# Mutations in a minibinder against an HNH domain-containing protein

The site on this HNH domain-containing protein poses a mixed chemical problem. Its helices expose methionine, leucine and alanine beside charged side chains, and its loops offer both nonpolar surface and backbone hydrogen-bonding groups. A binder has to cover the oily parts while leaving the polar ones either partnered or in water.

Target sequence: MPGIVTEYNNICIFCGKPTNIEHHLIYGNGRRKLADEDGLIVPCCADCHTLGRNTEKIHGNPKAEKMSKMMGQLAYEAYIGNRENFRRRYGESYL

Starting design, a helical minibinder of 91 residues: DRRAFQLFAAFVIGFARIILYVLRVEEDGEEHLSDDELLEKALDRFDDFMEKEFERITRDAGDEEKEELREIEERTFEELEEAARRALRLA

Computed backbone of the complex, before any changes:
């Protein structure tokens, strides 16, 4: 089932390749579970998710990790609650 | 509502493409851009994408709705620009 970010769950949001893998936009310190509950999930192919030569960087690239969390907050504020609600639930604001 | 949803979806997709652009430049090592140069290029690409998406989303909207969506687009872009600067400089 797709999250709240896209109407689809079978095409990588980053590169457009077919996928059945999900990337939780916000993670660390127990926050992955919150993102799961809130539907802050995007489809992401293995290459972009783990970044083989290219894909490990989302989970090992500080710039990509911060931008992923900003995407999660953007989606939260569009559909769920305001910035103060987000800060209270996730412990900080990434925007 | 439906147009606002489309606008926020466009922001998410555009931002994902900027992430991919940044990753590809770093991986290839073919362009040795400073962080400021990379940010400027990424934001230019994002602005171009959002302008096209805004026109597509709002072409049939009434004047009042289009103005409301423009305010949302401008505010959101400014916030994402500031956040992207932090992410690229503090990473």
């Amino acid at each position: 089932m797709p999250g709240i970010v896209t109407e689809y769950n079978n095409i990588c949001i980053f590169c457009g390749k077919p996928t059945n893998i999900e990337h939780h936009l916000i993670y660390g310190n127990g926050r992955r579970k919150l993102a799961d509950e809130d539907g802050l999930i995007v489809p992401c192919c293995a290459d972009c998710h783990t970044l083989g030569r290219n894909t490990e960087k989302i989970h090992g690239n500080p710039k990509a990790e911060k931008m992923s969390k900003m995407m999660g907050q953007l989606a939260y504020e569009a559909y769920i609650g305001n910035r103060e609600n987000f800060r209270r639930r996730y412990g900080e604001s990434y925007l | 509502d439906r147009r606002a949803f489309q606008l926020f979806a466009a922001f998410v997709i555009g931002f994902a493409r900027i992430i991919l652009y940044v990753l590809r430049v770093e991986e290839d090592g073919e362009e040795h851009l400073s962080d400021d140069e990379l940010l400027e290029k990424a934001l230019d690409r994002f602005d171009d994408f959002m302008e096209k998406e805004f026109e597509r989303i709002t072409r049939d909207a009434g004047d009042e709705e289009k103005e409301e969506l423009r305010e949302i687009e401008e505010r959101t872009f400014e916030e994402l620009e500031e956040a992207a600067r932090r992410a690229l400089r503090l990473a």

All structures and binding effects described here are computed rather than measured. Each candidate is built on the working design, the best so far, and compared with it. Mutated residues always belong to the binder.

(1) The first candidate is Phe8Tyr + Asp35Ser + Ala84Phe. Phe8, in helix 1, rests on target Ala78; Asp35, in helix 2, pairs with target Lys63; and Ala84, in helix 3, grazes target Met70. With these mutations, the binder may well bind about as before, and the starting design stays. Tyr8 adds target Leu74 and Phe84 covers target Met67 and Met70, but losing the salt bridge and some packing elsewhere may cancel those gains.

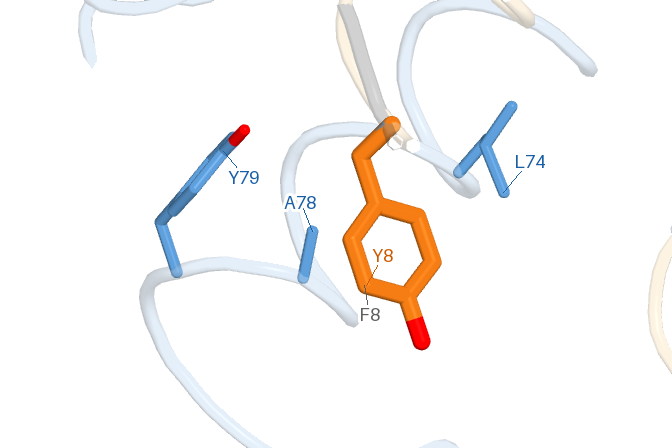
Phe8Tyr is shown with the old side chain in gray, the new one in orange, and target Leu74, Ala78 and Tyr79 in blue. In every panel, a dashed line is a polar contact in that particular model; the text goes by what most predictions agree on, which may be fewer bonds.

(2) Ala4Arg + Phe8Tyr alters helix 1, where Ala4 has no stable partner and Phe8 meets target Ala78. Adding the pair should make binding tighter, and this becomes the working design. Tyr8 again spans target Leu74 and Ala78, and binder Ile18 reaches target Met67, while Arg4 finds no lasting contact. The broader packing may help, although neither mutation is tested alone.

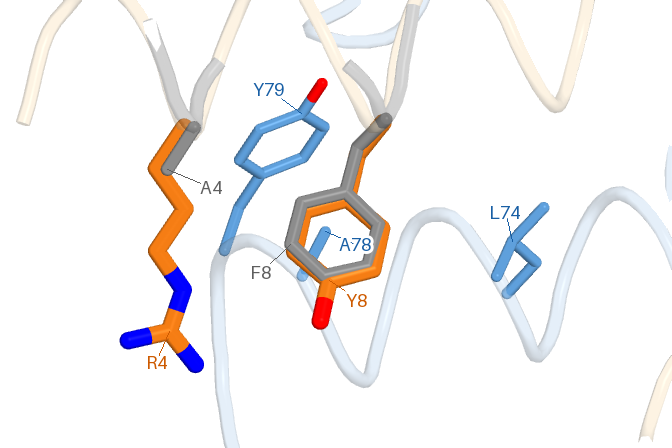
Ala4Arg + Phe8Tyr is shown with target Leu74, Ala78 and Tyr79.

(3) Ala16Phe + Glu79Ser + Leu80Glu replaces a helix 1 alanine lying against target Ile13 and Phe14, a helix 3 glutamate paired with target Arg83, and a leucine brushing target Leu74 and Leu95. According to the structural model, the combination greatly decreases binding, and it is dropped. No reliable bound arrangement emerges, so crowding at position 16 and a missing salt bridge are only possible causes.

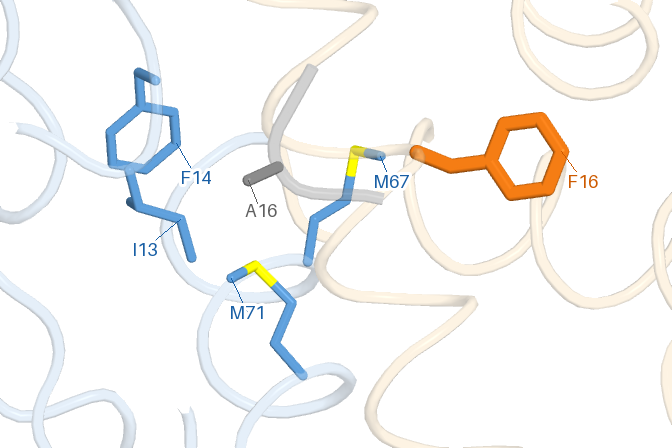
Ala16Phe is laid onto the earlier design's pose beside target Ile13, Phe14, Met67 and Met71.

(4) In Phe11Trp + Glu27Gln, both in helix 1, the original phenylalanine skims target Leu74 and the glutamate forms a salt bridge with target Arg53. This pair is predicted to disfavor binding and is not kept. Trp11 settles on target Leu74 as binder Tyr8 loses it, and neutral Gln27 only grazes target Gly52 and Arg53. Exchanging one ring contact for another probably cannot repay the lost charge pair.

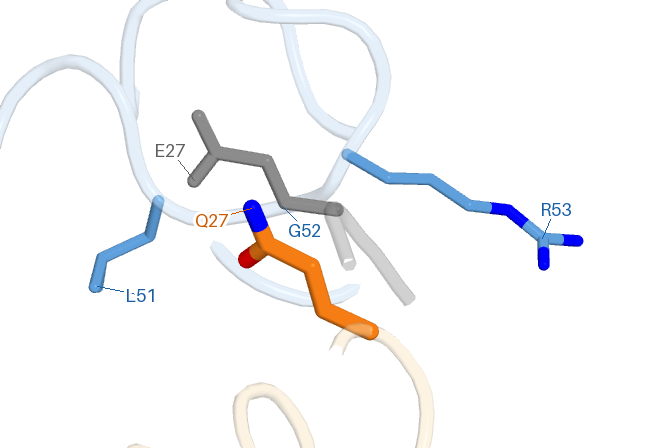
Glu27Gln is shown with target Leu51, Gly52 and Arg53.

(5) Phe5Met + Glu26Lys + Leu80Lys changes a helix 1 ring lying on target Glu7 and Tyr79, a glutamate paired with target Lys63, and the lightly engaged Leu80. With these in place, the modelled binder appears to underperform the working design, which stands. Its placement is too uncertain to assign contacts, though a lysine facing target Lys63 could be repelled.

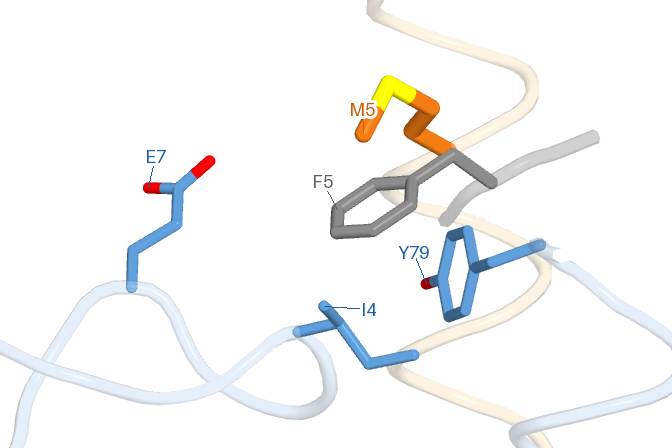
Phe5Met is shown with target Ile4, Glu7 and Tyr79.

(6) Glu27Arg + Glu79Lys reverses the two charges that pair with target Arg53 and Arg83. The variant shows poorer predicted binding and is set aside. Arg27 has no stable partner, and Lys79 sits near the positive target Arg83. The likely cost is two attractions removed and one repulsion introduced.

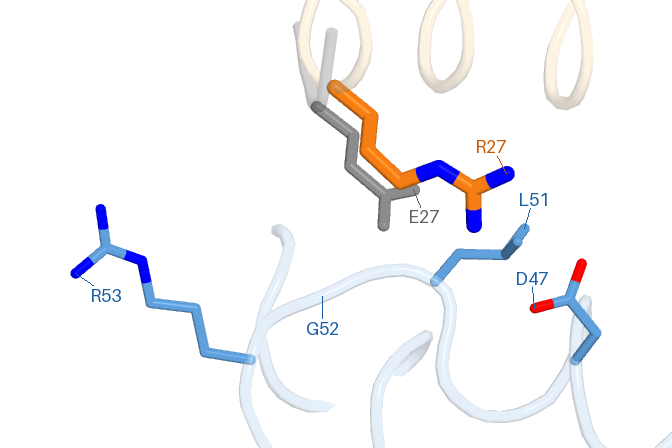
Glu27Arg is shown with target Asp47, Leu51, Gly52 and Arg53.

(7) Ala16Gly + Thr76Val + Ala87Leu involves helices 1 and 3. Ala16 lies against target Ile13 and Phe14, Thr76 skims target Leu74, and Ala87 meets target Lys66 and Met70. With these mutations, the binder is expected to bind far more avidly, and all three are carried forward. Leu87 spreads across target Lys63, Lys66 and Met67, while Gly16 and Val76 make only light contact. Binder Arg2 gains a salt bridge to target Glu7, and binder Arg17 a hydrogen bond to the backbone of target Ile13. Leucine plausibly suits the methionine and the lysines' hydrocarbon stems, and glycine may let helix 1 settle closer, but their contributions cannot be separated.

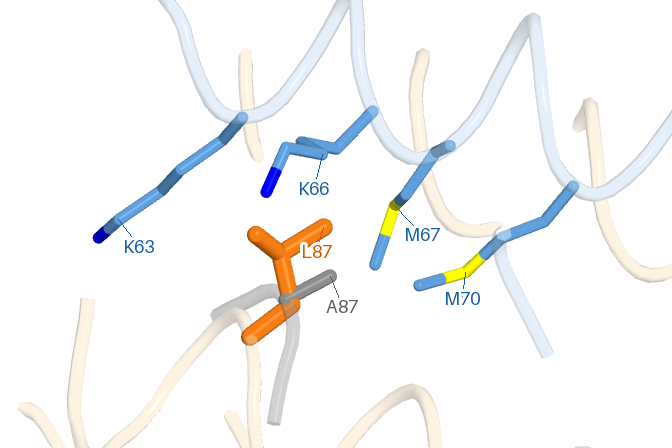
Ala87Leu is shown with target Lys63, Lys66, Met67 and Met70.

(8) Gln6Arg + Ile13Leu + Phe15Tyr falls within helix 1. Gln6 has no lasting contact, binder Ile13 brushes target Thr6, Tyr8 and Ile13, and Phe15 covers target Met67 and Met70. Adding these mutations should make binding much weaker, so they are discarded. Arg6 pairs with target Glu7, Leu13 meets target Ile13, and Tyr15 adds target Met71. However, binder Arg2 loses its salt bridge and binder Val12 loses some packing. Those losses, or a hydroxyl among methionines, may outweigh the new contacts.

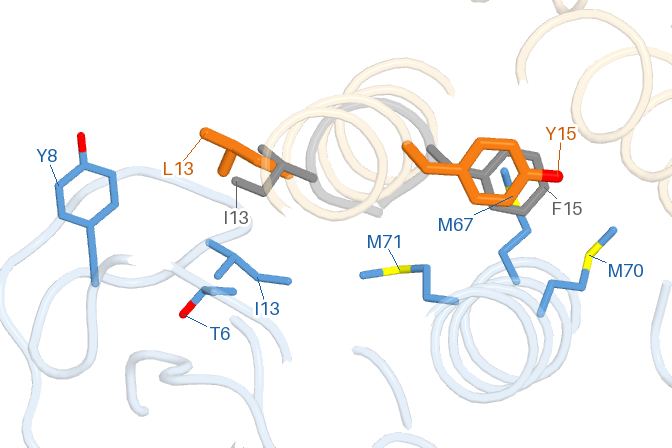
Ile13Leu + Phe15Tyr is shown with target Thr6, Tyr8, Ile13, Met67, Met70 and Met71.

(9) Phe11Tyr + Glu79Arg + Arg86Tyr replaces the partner of target Arg83 along with Phe11 and Arg86, which graze target Leu74 and Leu95, respectively. According to the structural model, this decreases binding, and the working design stays. Tyr86 reaches target Met70, Tyr11 has no stable contact, and Arg79 only skims target Leu74 and Glu77. The lost salt bridge at position 79 is again a plausible cause.

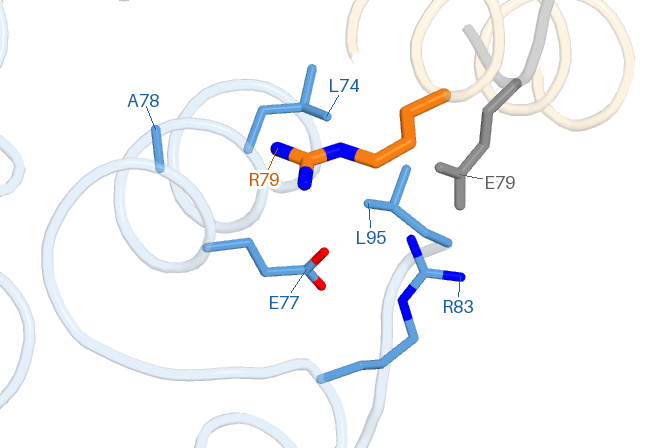
Glu79Arg is shown with target Leu74, Glu77 and Arg83.

(10) Phe15Tyr + Leu88Trp changes the ring on target Met67 and Met70 and a helix 3 leucine at the edge of target Lys63. The pair is computed to disfavor binding and is dropped. Tyr15 adds target Met71 and Trp88 lies on target Lys63 and Met67, so contacts alone do not explain the result. Burying the tyrosine hydroxyl may be costly.

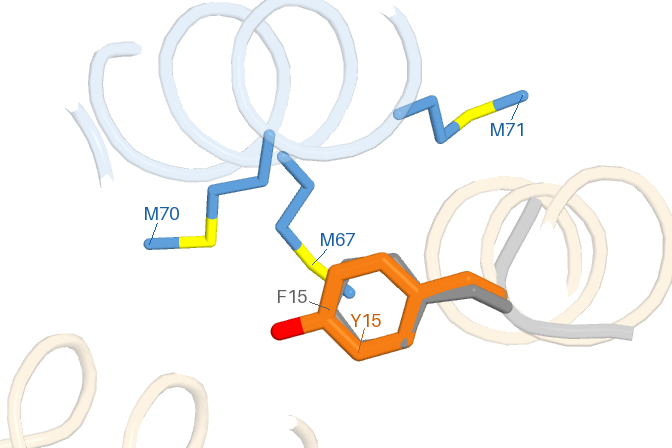
Phe15Tyr is shown with target Met67, Met70 and Met71.

(11) Tyr8Phe + Leu88Tyr removes the hydroxyl from the ring on target Leu74 and Ala78 and replaces the leucine near target Lys63. With both in place, the modelled binder appears to fall far short of the working design, which is retained. Phe8 keeps its partners and adds target Tyr79, Tyr88 rests on target Lys63, and binder Leu23 loses target Ala64. These small shifts hardly explain the drop, though this candidate and the previous one share an aromatic residue at position 88.

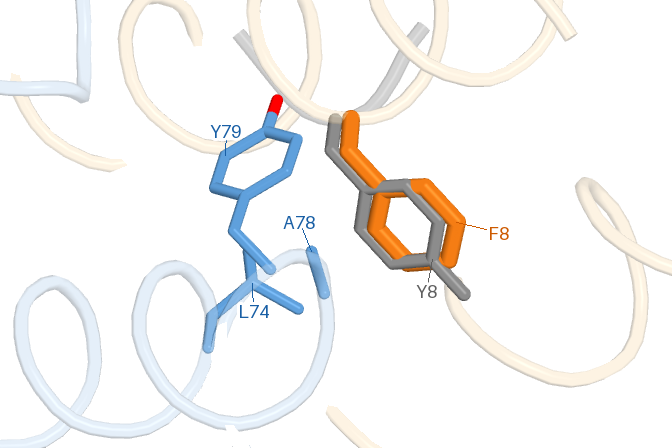
Tyr8Phe is shown with target Leu74, Ala78 and Tyr79.

(12) In Phe11Ala + Phe15Trp + Ile19Leu, the original Phe11 brushes target Leu74, Phe15 covers target Met67 and Met70, and Ile19 also meets target Met67. The variant shows much poorer predicted binding and is not kept. Trp15 adds target Met71 and Leu19 adds target Ala64, but binder Ala83 and Leu87 lose target Met70 and Lys63, respectively. A larger ring on helix 1 may disturb the seating of helix 3.

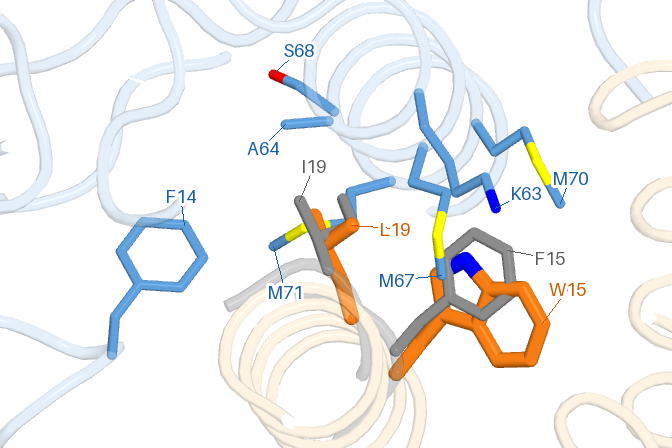
Phe15Trp + Ile19Leu is shown with target Ala64, Met67, Met70 and Met71.

(13) Ala9Glu + Arg85Ile replaces a helix 1 alanine that has a backbone hydrogen bond to target Tyr79 and a helix 3 arginine with no stable partner. With this pair, the binder is predicted to bind more avidly, and both mutations join the working design. Glu9 hydrogen-bonds to target Thr6 and the backbone of target Glu7, and binder Arg4 now bonds to the backbone of target Ala78. Since Ile85 remains unengaged, the new polar contacts are the likelier explanation, though Glu9 is not tested alone.

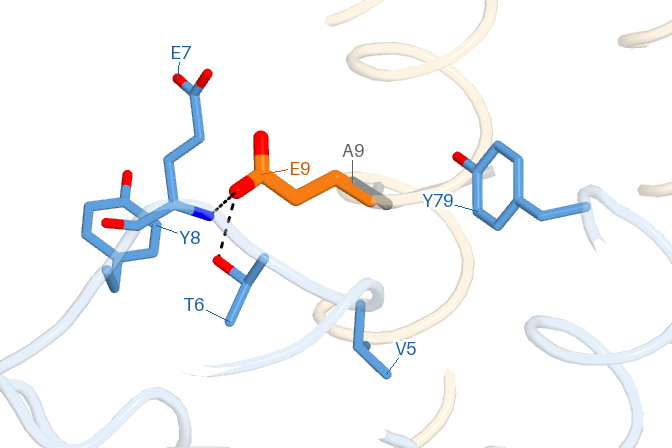
Ala9Glu is shown with target Thr6, Glu7 and Tyr79.

(14) Tyr8Leu + Arg86Phe removes the ring on target Leu74 and Ala78 and an arginine now hydrogen-bonded to the backbone of target Leu95. Adding the pair should make binding much weaker, and it is discarded. The model cannot place this binder reliably. Losing either the flat ring or the hydrogen-bond donor could contribute.

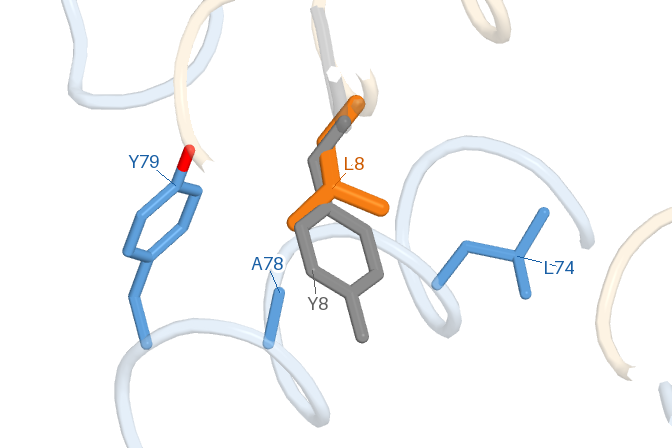
Tyr8Leu is shown with target Leu74, Ala78 and Tyr79.

(15) Glu9Asp + Glu27Gly + Leu87Asp alters the glutamate bonded to target Thr6 and Glu7, another now resting on target Thr55, and the leucine across target Lys63, Lys66, Met67 and Met70. According to the structural model, binding decreases sharply, and the working design stands. The binder shifts: Asp9 bonds to target Tyr79 instead, Gly27 has no stable contact, and Asp87 keeps only target Lys66 and Met70. Aspartate may be too short at position 9 and too polar at 87.

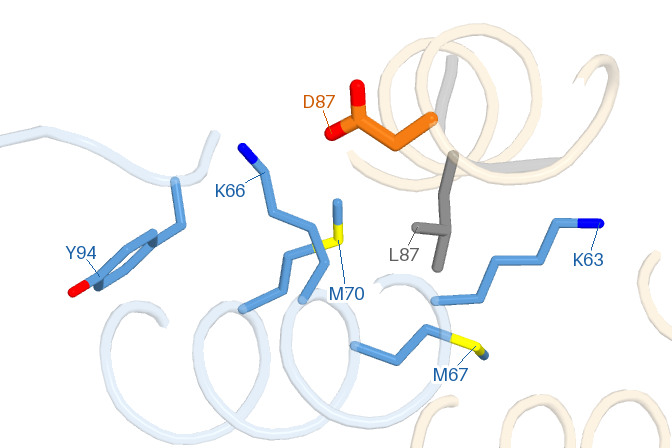
Leu87Asp is shown with target Lys63, Lys66, Met67, Met70 and Tyr94.

(16) Val12Ser + Asp35Pro + Ala91Asn changes a helix 1 valine nestled against target Val5, Met71 and Leu74, plus two residues, in helix 2 and at the chain's end, that now lack stable contacts. The combination is predicted to favor binding and becomes the working design. Ser12 only brushes the valine's partners, Pro35 and Asn91 remain unengaged, and binder Phe5 loses target Tyr79. The contacts do not explain the gain.

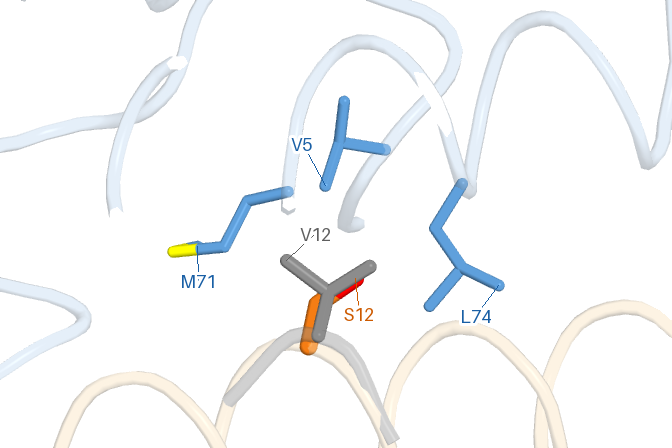
Val12Ser is shown with target Val5, Met71 and Leu74.

(17) Phe5Arg + His32Gly replaces the ring lying along target Val5, Thr6 and Glu7 and a loop histidine with no lasting contact. With both in place, the modelled binder appears to underperform the working design, so neither is kept. Arg5 meets target Tyr79 and pairs with target Glu7, but binder Arg2 loses that same partner. The arginine seems to relocate a salt bridge while giving up the ring's packing.

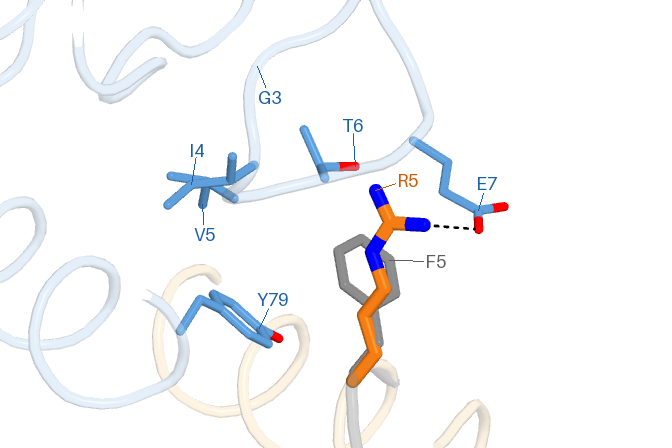
Phe5Arg is shown with target Val5, Thr6, Glu7 and Tyr79.

(18) Phe5Arg + Arg24Lys changes the same ring and a helix 1 arginine that skims target Arg53 and Thr55. The variant shows much poorer predicted binding and is dropped. Arg5 rests on target Tyr79 and bonds to the backbone of target Ile4, while Lys24 has no stable partner. Binder Glu27 regains target Arg53, but binder Arg2 again loses target Glu7. The repeated decline suggests that phenylalanine suits this loop better than arginine.

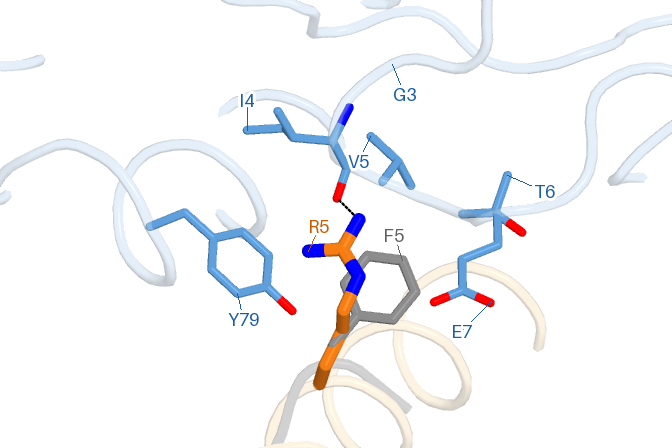
Phe5Arg is shown with target Ile4, Val5, Thr6, Glu7 and Tyr79.

The best design overall is candidate 16, which carries Ala4Arg + Phe8Tyr + Ala9Glu + Val12Ser + Ala16Gly + Asp35Pro + Thr76Val + Arg85Ile + Ala87Leu + Ala91Asn. It is predicted to bind far better than the starting design, and its interface is modelled with confidence.

Final sequence: DRRRFQLYEAFSIGFGRIILYVLRVEEDGEEHLSPDELLEKALDRFDDFMEKEFERITRDAGDEEKEELREIEERVFEELEEAAIRLLRLN

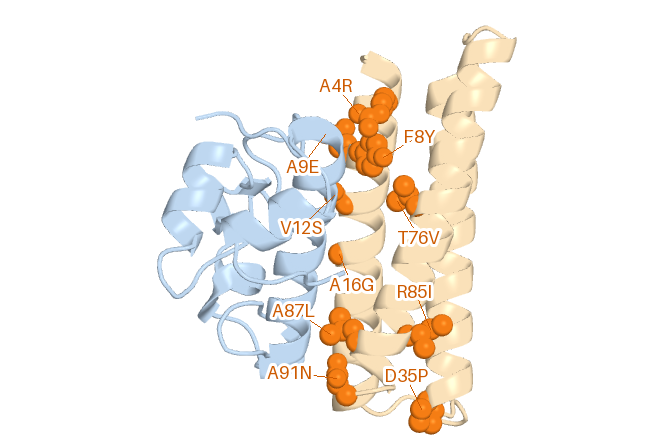
The final complex is shown with the target in pale blue, the binder in pale orange, and side chains that differ from the start as orange spheres.

For this target, the predictions favor a nonpolar center supplied by helices 1 and 3, although every preference is inferred from combined mutations. Binder Phe15, Ile19, Leu20, Ala83 and Leu87 cover the patch around target Met67 and Met70, with binder Leu23 on target Lys63 and Ala64. Rings are favored at binder positions 5 and 8, against the target's N-terminal loop and its Leu74 and Ala78, as is a very small residue at position 16.

Around that center, the predictions favor matched polar groups. Binder Arg2, Asp28 and Glu79 pair with target Glu7, Arg53 and Arg83, respectively, while binder Arg4, Glu9 and Arg17 hydrogen-bond to the target's backbone. The candidates argue against positive charge at binder positions 5, 27 and 79, aspartate at 9 and 87, tyrosine or tryptophan at 15, and aromatic bulk at 16 and 88. Added contacts alone are a poor guide, since several larger side chains touch more of the target in candidates with weaker predicted binding.